The target is a uracil-DNA glycosylase-like domain-containing protein from Actinomycetota.

Target sequence: MTHVEHGFGPVWDDKSQVLVLGSMPSPKSREMRFYYGHKRNRFWPVMAAVFHDDTCLCEGMDAESTVAERRDFALRHHMALWDVIASCDIAGASDASIRNVVANDLAPLIGASHIDHIFTTGAKAAQLYRRLCVPALARSGCRRPAMTQLPSTSPANAGMRLSDLIDAYTVVAQAAGGSSAD

Starting minibinder sequence: MMTAEEIREKLRRMLEEADDALDDGSPASQKRYEEVEMMMMAVDGQSDEEVLREARAFVAFMQ

Predicted complex (target, then binder):
């Protein structure tokens, strides 16, 4: 059984209005120390489409420049990025092998920002959020953002059409202040 | 006996193969990708000693 840590922090500032919340960063994202780093992950193409801003595609850029550009993209669109799992133990290859989950504490980030809506990327993140984060927020007395589960952008969900994925994620741009439609 | 680096490299190769297999759109390929990705997360950032402590589990998975 192997202990695994998230390894890097959230993207956010005091102007963030939405939080996009995954379960745990992929191996490629951990290697880059930044969110949704796998080449086949469709998160950034979807963000480019829903915000009408293709700067996050970063084609031809090195890893350090890509991370910097995507961080700036998230912040200027008032979108925070994080995951539910701060650390866990992995005993095997199945989802059931994830043990001893320590969740990130979302209350300080919510309290220091304007986040009023949380979007989970995939069903696992939504399940973990409801199980671990919701009770912790209730105990903290923190305001409770709305929550919407979105389909995974992971390569494992490649069967979903890109257009349907973009349609599902349009609500992220709407909640993040709505100005991107202009 | 596999070294820690040989274990890491074989898992990287298995992940690439599972990634390529996703083009078939099948639930089996999606499940396989997720399994290999989980094992890659378990080896990522671990010392050689930590990888070798779990080497039987990694080798069994790679069967």
């Amino acid at each position: 059984m192997t202990h695994v840590e998230h390894g890097f922090g959230p993207v956010w500032d005091d102007k963030s209005q939405v939080l996009v919340l995954g379960s745990m960063p992929s191996p490629k994202s951990r290697e880059m120390r930044f969110y949704y780093g796998h080449k086949r992950n469709r998160f950034w193409p979807v963000m480019a489409a829903v915000f009408h801003d293709d700067t996050c595609l970063c084609e031809g850029m090195d890893a350090e420049s890509t991370v910097a550009e995507r961080r700036d993209f998230a912040l200027r669109h008032h979108m925070a990025l994080w995951d539910v799992i701060a650390s866990c133990d992995i005993a095997g290859a199945s989802d059931a092998s994830i043990r001893n989950v320590v969740a990130n504490d979302l209350a300080p980030l919510i309290g220091a920002s304007h986040i009023d809506h949380i979007f989970t990327t995939g069903a696992k993140a939504a399940q973990l959020y409801r199980r671990l984060c919701v009770p912790a927020l209730a105990r903290s007395g923190c305001r409770r953002p709305a929550m919407t589960q979105l389909p995974s952008t992971s390569p494992a969900n490649a069967g979903m059409r890109l257009s349907d994925l973009i349609d599902a994620y349009t609500v992220v741009a709407q909640a993040a202040g709505g100005s991107s439609a202009d | 006996m596999m070294t820690a680096e040989e274990i890491r490299e074989k898992l990287r190769r298995m992940l690439e193969e599972a990634d390529d297999a996703l083009d078939d759109g099948s639930p089996a390929s999606q499940k396989r990708y997720e399994e290999v990705e989980m094992m890659m997360m378990a080896v990522d950032g671990q010392s050689d000693e930590e990888v070798l402590r779990e080497a039987r589990a990694f080798v069994a998975f790679m069967q």

All structures and effects described here are computed predictions, plausible but not verified by measurement.

The first variant, D19I with Y33R in the binder, is predicted to weaken binding greatly. In the starting design, D19 (helix 1) forms a salt bridge with target R40, and both it and Y33 (helix 2) hydrogen-bond to target H38. Y33 also lies against target P155 and A156. The variant has no reliable placement, perhaps because it removes a negative charge and adds a positive one near a target arginine. The starting design remains the reference.

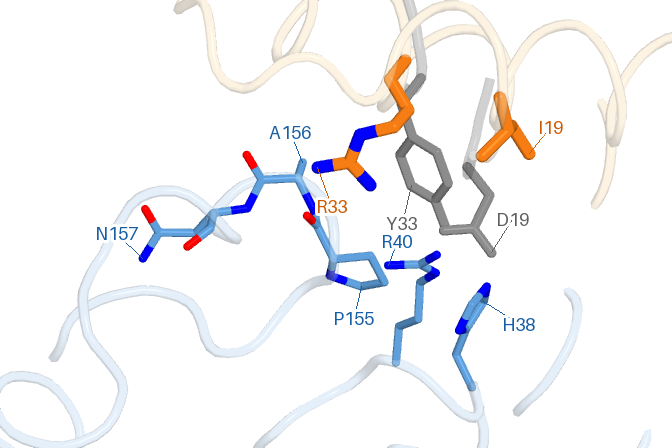
Y33R and D19I overlaid on the earlier pose near target H38, R40, P155 and A156, with old side chains gray, new ones orange and target residues blue. Each close-up shows one of several predicted models, with close polar atoms joined by dashes; the description keeps to bonds found in a majority of the models.

Next come M38L and D44Q, both in helix 2. This binder is predicted to bind much more strongly than the reference. L38 keeps methionine's contacts with target I90, A93 and I98 and adds S94. Q44 trades a salt bridge with target R30 for a hydrogen bond, and also reaches target P27, hydrogen-bonding to its backbone. Leucine's lower flexibility and glutamine's hydrogen-bond donor could each help. Both enter the reference.

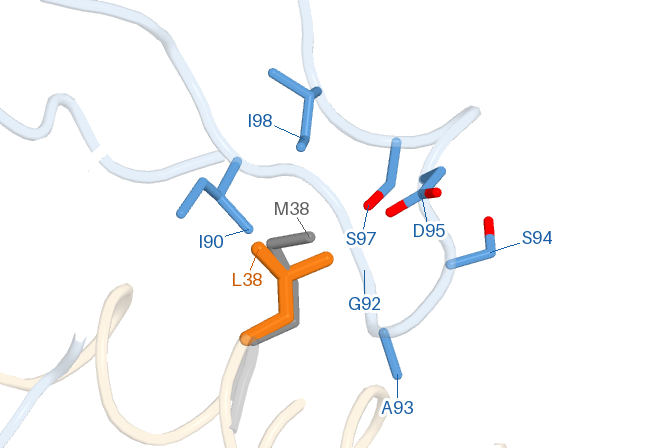
M38L beside target I90, A93, S94 and I98.

With G45A in place, predicted binding falls. This loop glycine has no steady target contact, and alanine only grazes target T2, H3 and V4. Meanwhile, binder A42, Q44 and Q46 lose hydrogen bonds to target T2, R30 and H3, respectively. The loop may need glycine's backbone freedom to position those neighbors, and G45 stays.

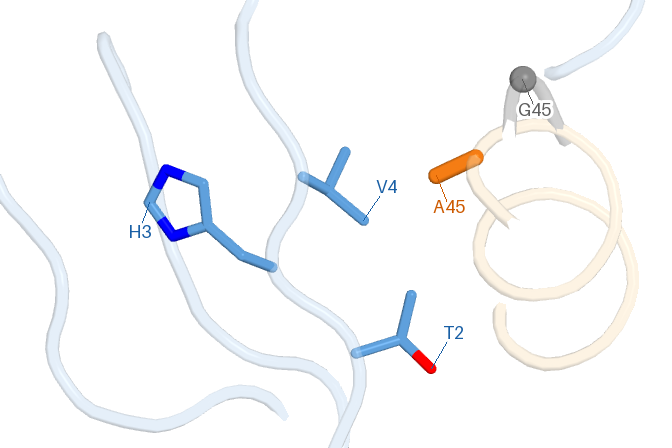
G45A near target T2, H3 and V4.

M40L, in helix 2, improves predicted binding. Both side chains rest on target P27, so the direct contact does not explain the gain, though leucine may present a firmer surface to the proline ring. Nearby, binder L38 and M39 pick up target A96, while binder E35 ends up near the like-charged target D95. L40 joins the reference.

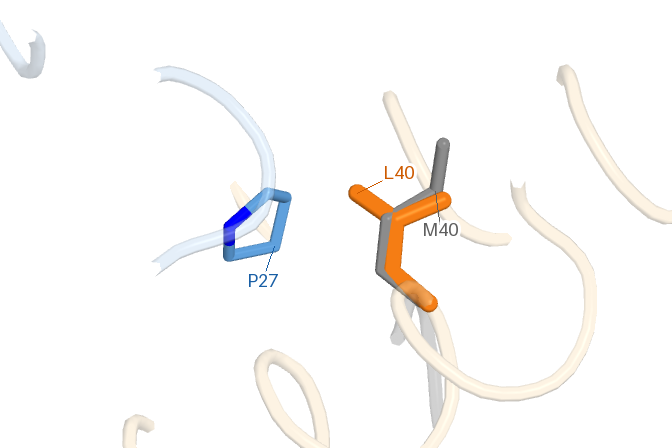
M40L against target P27.

The next variant combines L38R and M39Y in helix 2. It is expected to bind far more weakly than the reference. L38 sits against target I90, A96, S97 and I98, and M39 against G92 and A96. No convincing complex emerges for the variant. Burying arginine's charge among isoleucines is probably costly, and tyrosine may be too bulky. Neither is kept.

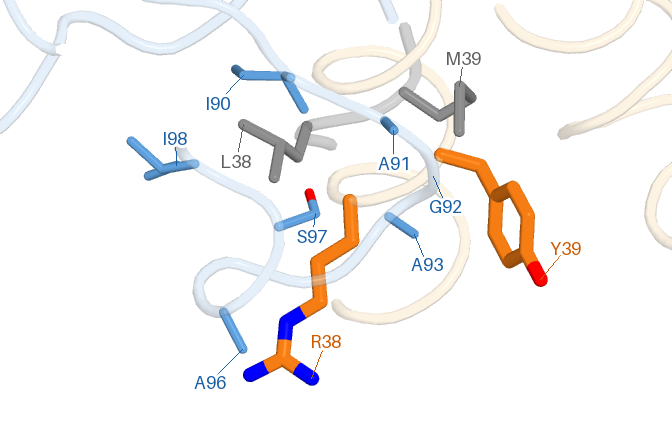
L38R and M39Y near target I90, G92, A96, S97 and I98.

With L22Y (helix 1) and E34F (helix 2), modelled binding drops sharply. Both original residues touch target A156, and L22 also meets P155. The variant's position on the target is uncertain, but this small loop patch may lack room for the added rings. The reference is unchanged.

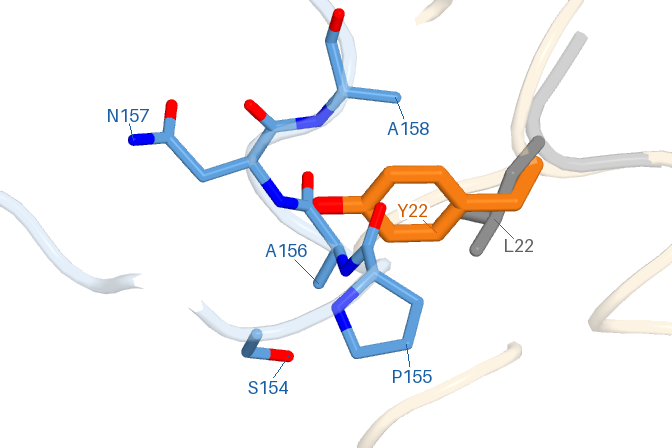
L22Y overlaid on the earlier pose, beside target P155 and A156.

E35T with M41I, both in helix 2, has essentially no effect on predicted binding. Threonine removes the negative charge beside target D95 and only brushes S94 and A96. I41 keeps target P27 and R30, loses M24 and gains V4 and I90. Binder helix 3 also loses contact with target A93, so gains and losses may cancel. The reference keeps E35 and M41.

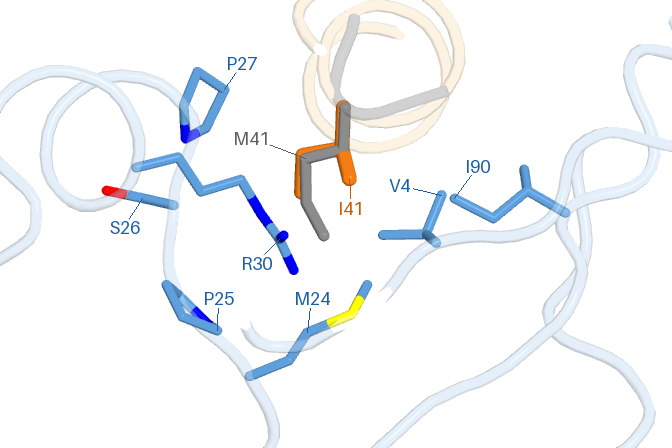
M41I among target V4, M24, P27, R30 and I90.

Now take L40W. This binder is computed to bind much more weakly than the reference. Tryptophan still touches target P27, but binder D19 loses some of its contact with target R40, and binder Y33 leaves target A156. The large ring probably shifts the binder enough to disturb distant contacts. L40 stays.

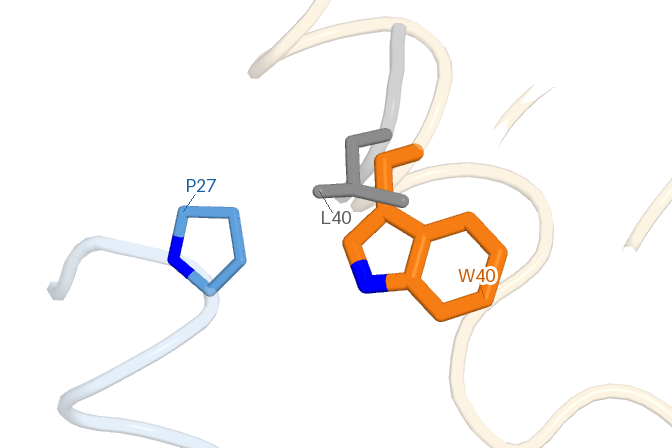
L40W against target P27.

With Q44N (helix 2) and A57I (helix 3), predicted binding falls steeply. N44 retains the hydrogen bond to the target P27 backbone, but now meets target R30 through a backbone hydrogen bond. Position 57 goes from grazing target G92 and A93 to grazing A91. Farther away, binder D19 loses hydrogen bonds to target H38 and R40. Either the shorter amide or the bulkier isoleucine could be tilting the binder, and both are dropped.

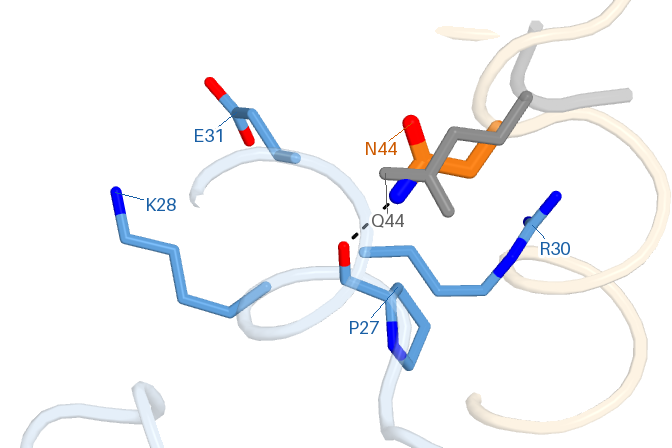
Q44N beside target P27 and R30.

E35Y with E37D, in helix 2, greatly weakens predicted binding. In the reference, E35 lies near target D95 and E37 leans on target P27. The variant gives no trustworthy pose, so removing a repulsive charge is not enough here. Aspartate's shorter reach and poorer helix-forming tendency, or tyrosine's bulk, may be responsible. Neither is retained.

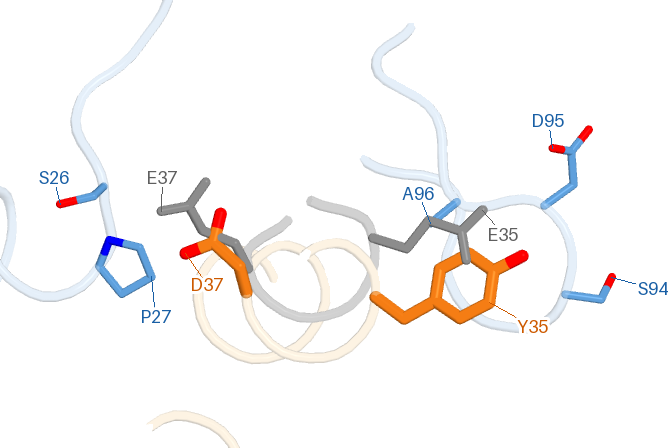
E35Y and E37D near target P27 and D95.

Next are Q30R and M41Y in helix 2. This variant is predicted to bind far more weakly than the reference. Binder position 30 touches target A156 either way. Y41 gains target V4, P25 and I90 but loses P27, while binder L38 and M39 leave target A96. The ring may wedge into the site at its neighbors' expense, though the arginine could also contribute. The reference stands.

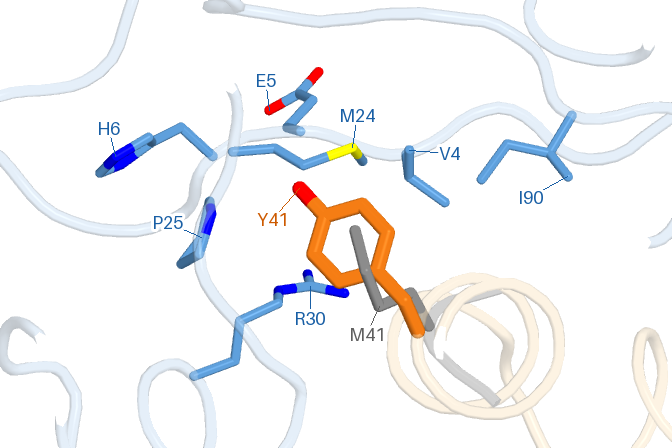
M41Y among target V4, M24, P25, R30 and I90.

With E35R and Q44T in helix 2, expected binding falls a long way. Arginine could in principle pair with target D95, but no dependable complex is found. Threonine is short and branched near the backbone, so it may be unable to reproduce Q44's contacts with target P27 and R30. Both are discarded.

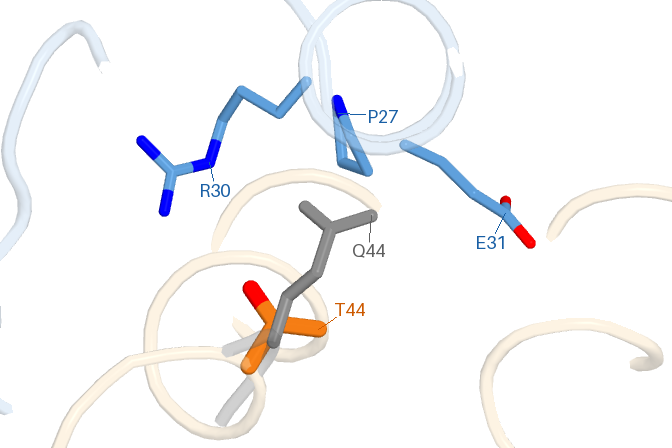
Q44T near target P27, R30 and E31.

L40V with M41I, in helix 2, improves predicted binding. V40 keeps the contact with target P27. I41 holds on to target M24, P27 and R30 and adds V4 and I90, although helix 3 again loses target A93. When paired with E35T, I41 lost M24 and brought no net gain, so the smaller valine may let it settle better. Neither replacement is tested alone, and both enter the reference.

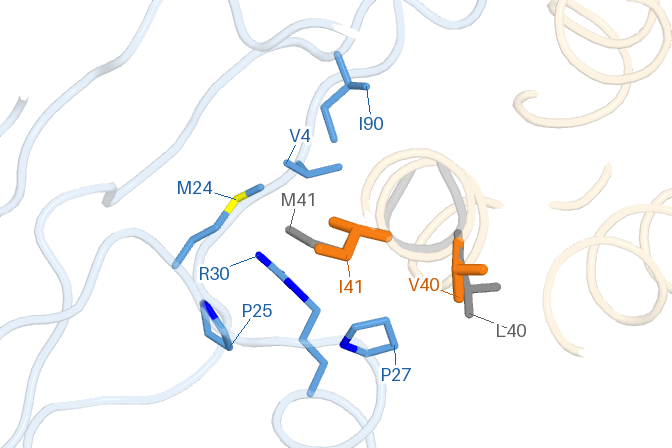
M41I and L40V among target V4, M24, P27, R30 and I90.

The next variant has D19V (helix 1) and A42L (helix 2). It is modelled as binding much more weakly than the reference. V19 touches target H38, R40 and P155 but cannot supply aspartate's hydrogen bond or salt bridge. L42 adds target T2 to alanine's contact with I90, while binder L38 loses target A96 and S97. Lost polar pairing and crowding are both plausible causes, and neither replacement is kept.

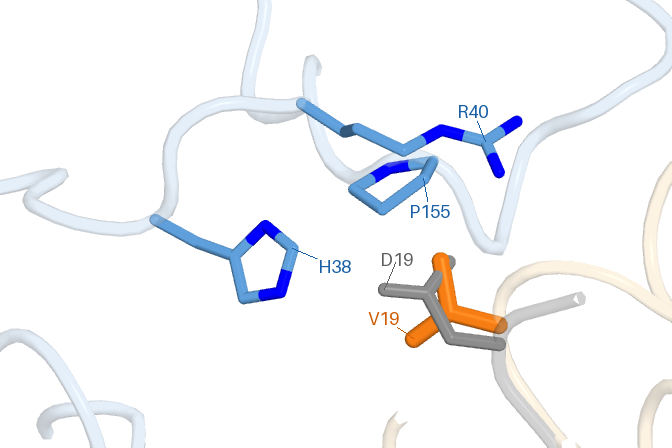
D19V beside target H38, R40 and P155.

With D19V and Q30K (helix 2), predicted binding falls. V19 again sits beside target H38 and R40 without the polar bonds, and K30 touches target A156 just as glutamine does. Losing the aspartate is the likelier cause. The drop is milder than in the previous variant, which suggests that A42L adds its own penalty. The reference is unchanged.

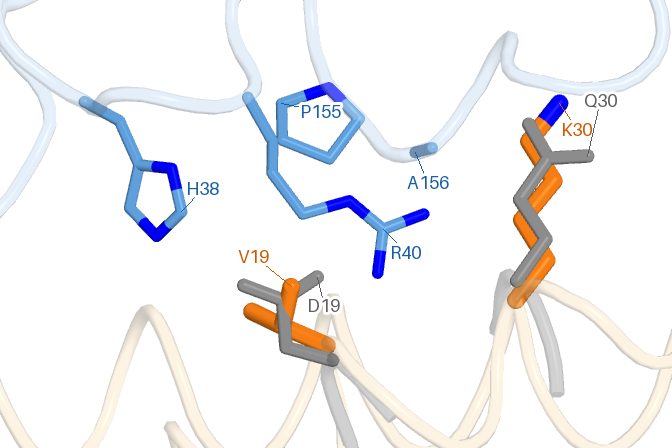
D19V and Q30K near target H38, R40, P155 and A156.

E16D (helix 1) with A42L strongly weakens predicted binding. Position 16 has no steady target contact with either acid. L42 again touches target T2 and I90, and binder L38 again slips off target A96 and S97, with M39 also losing A96. The repeated pattern suggests that leucine is too large at position 42, although aspartate could also destabilize helix 1. Neither is carried forward.

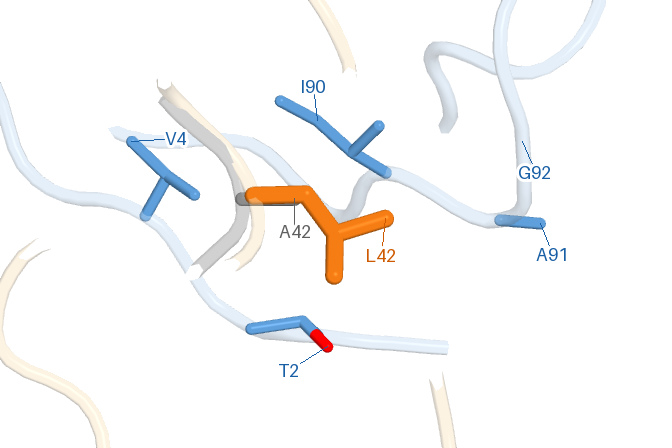
A42L near target T2, V4 and I90.

Then come L38W and A42M in helix 2. This binder is expected to bind far more weakly than the reference. L38 and A42 both contact target I90 from neighboring helical turns, and the variant enlarges both. It has no credible placement, which fits the idea of limited space around I90. The reference keeps leucine and alanine.

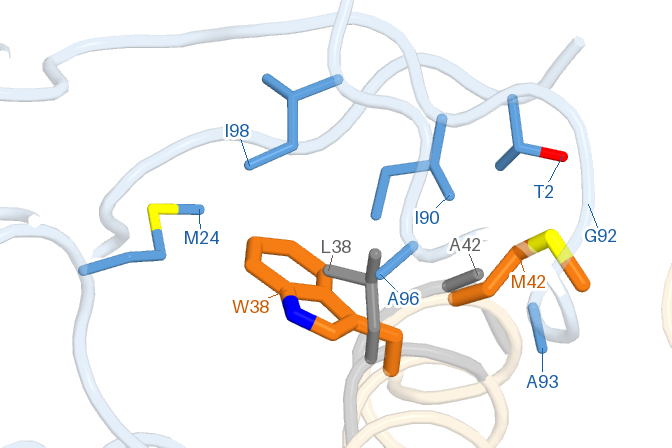
L38W and A42M around target I90, A96 and I98.

With D19Y (helix 1) and F58T (helix 3), predicted binding drops heavily. Y19 lies against target H38, R40 and P155 without the hydrogen bond or salt bridge. F58 only skims target T2 and G92, and T58 has no steady contact. Besides the lost charge pair, removing phenylalanine may loosen the binder's own fold. Both are rejected.

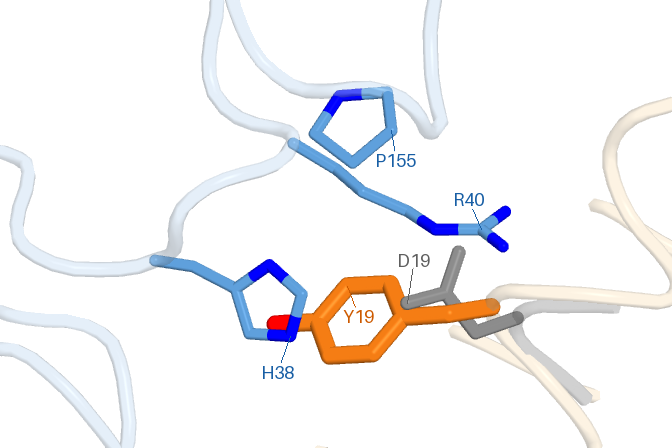
D19Y beside target H38, R40 and P155.

The best design overall carries M38L, M40V, M41I and D44Q relative to the start. It has a confidently modelled interface and is predicted to bind far more strongly than the starting design.

Final sequence: MMTAEEIREKLRRMLEEADDALDDGSPASQKRYEEVELMVIAVQGQSDEEVLREARAFVAFMQ

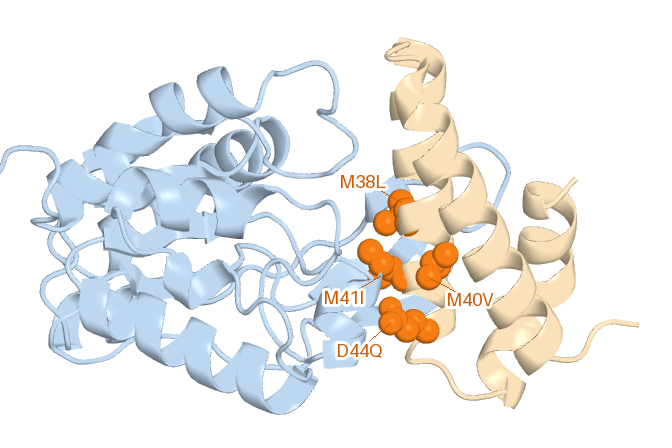
The final complex, with the target pale blue, the binder pale orange and side chains that differ from the start as orange spheres.

For this target, the predictions favor compact aliphatic side chains along binder helix 2: leucine at 38 against target I90 and I98, valine or leucine at 40 against P27, and isoleucine at 41 (alongside V40) spanning V4, M24, P27, R30 and I90. Position 42 appears to need something as small as alanine beside target I90.

Around that core, they favor aspartate at binder position 19 for target H38 and R40, glutamine at 44 for the target P27 backbone and R30, and glycine at 45, which seems to let Q46 reach the target H3 backbone. Binder L22, Q30, Y33 and E34 cover the target P155–A156 patch, E37 meets target P27, and M39 meets target G92 and A96. These are best left as they are, though none is tested alone.

The main thing the predictions disfavor is bulk, especially aromatic rings at binder positions 38, 40 and 41 or larger residues at 42. Variants that remove the charge at 19, put a charge at 38 or shorten Q44 also fare worse. Most of this evidence comes from paired replacements, so the single-variant warnings against W40 and A45 are the most direct.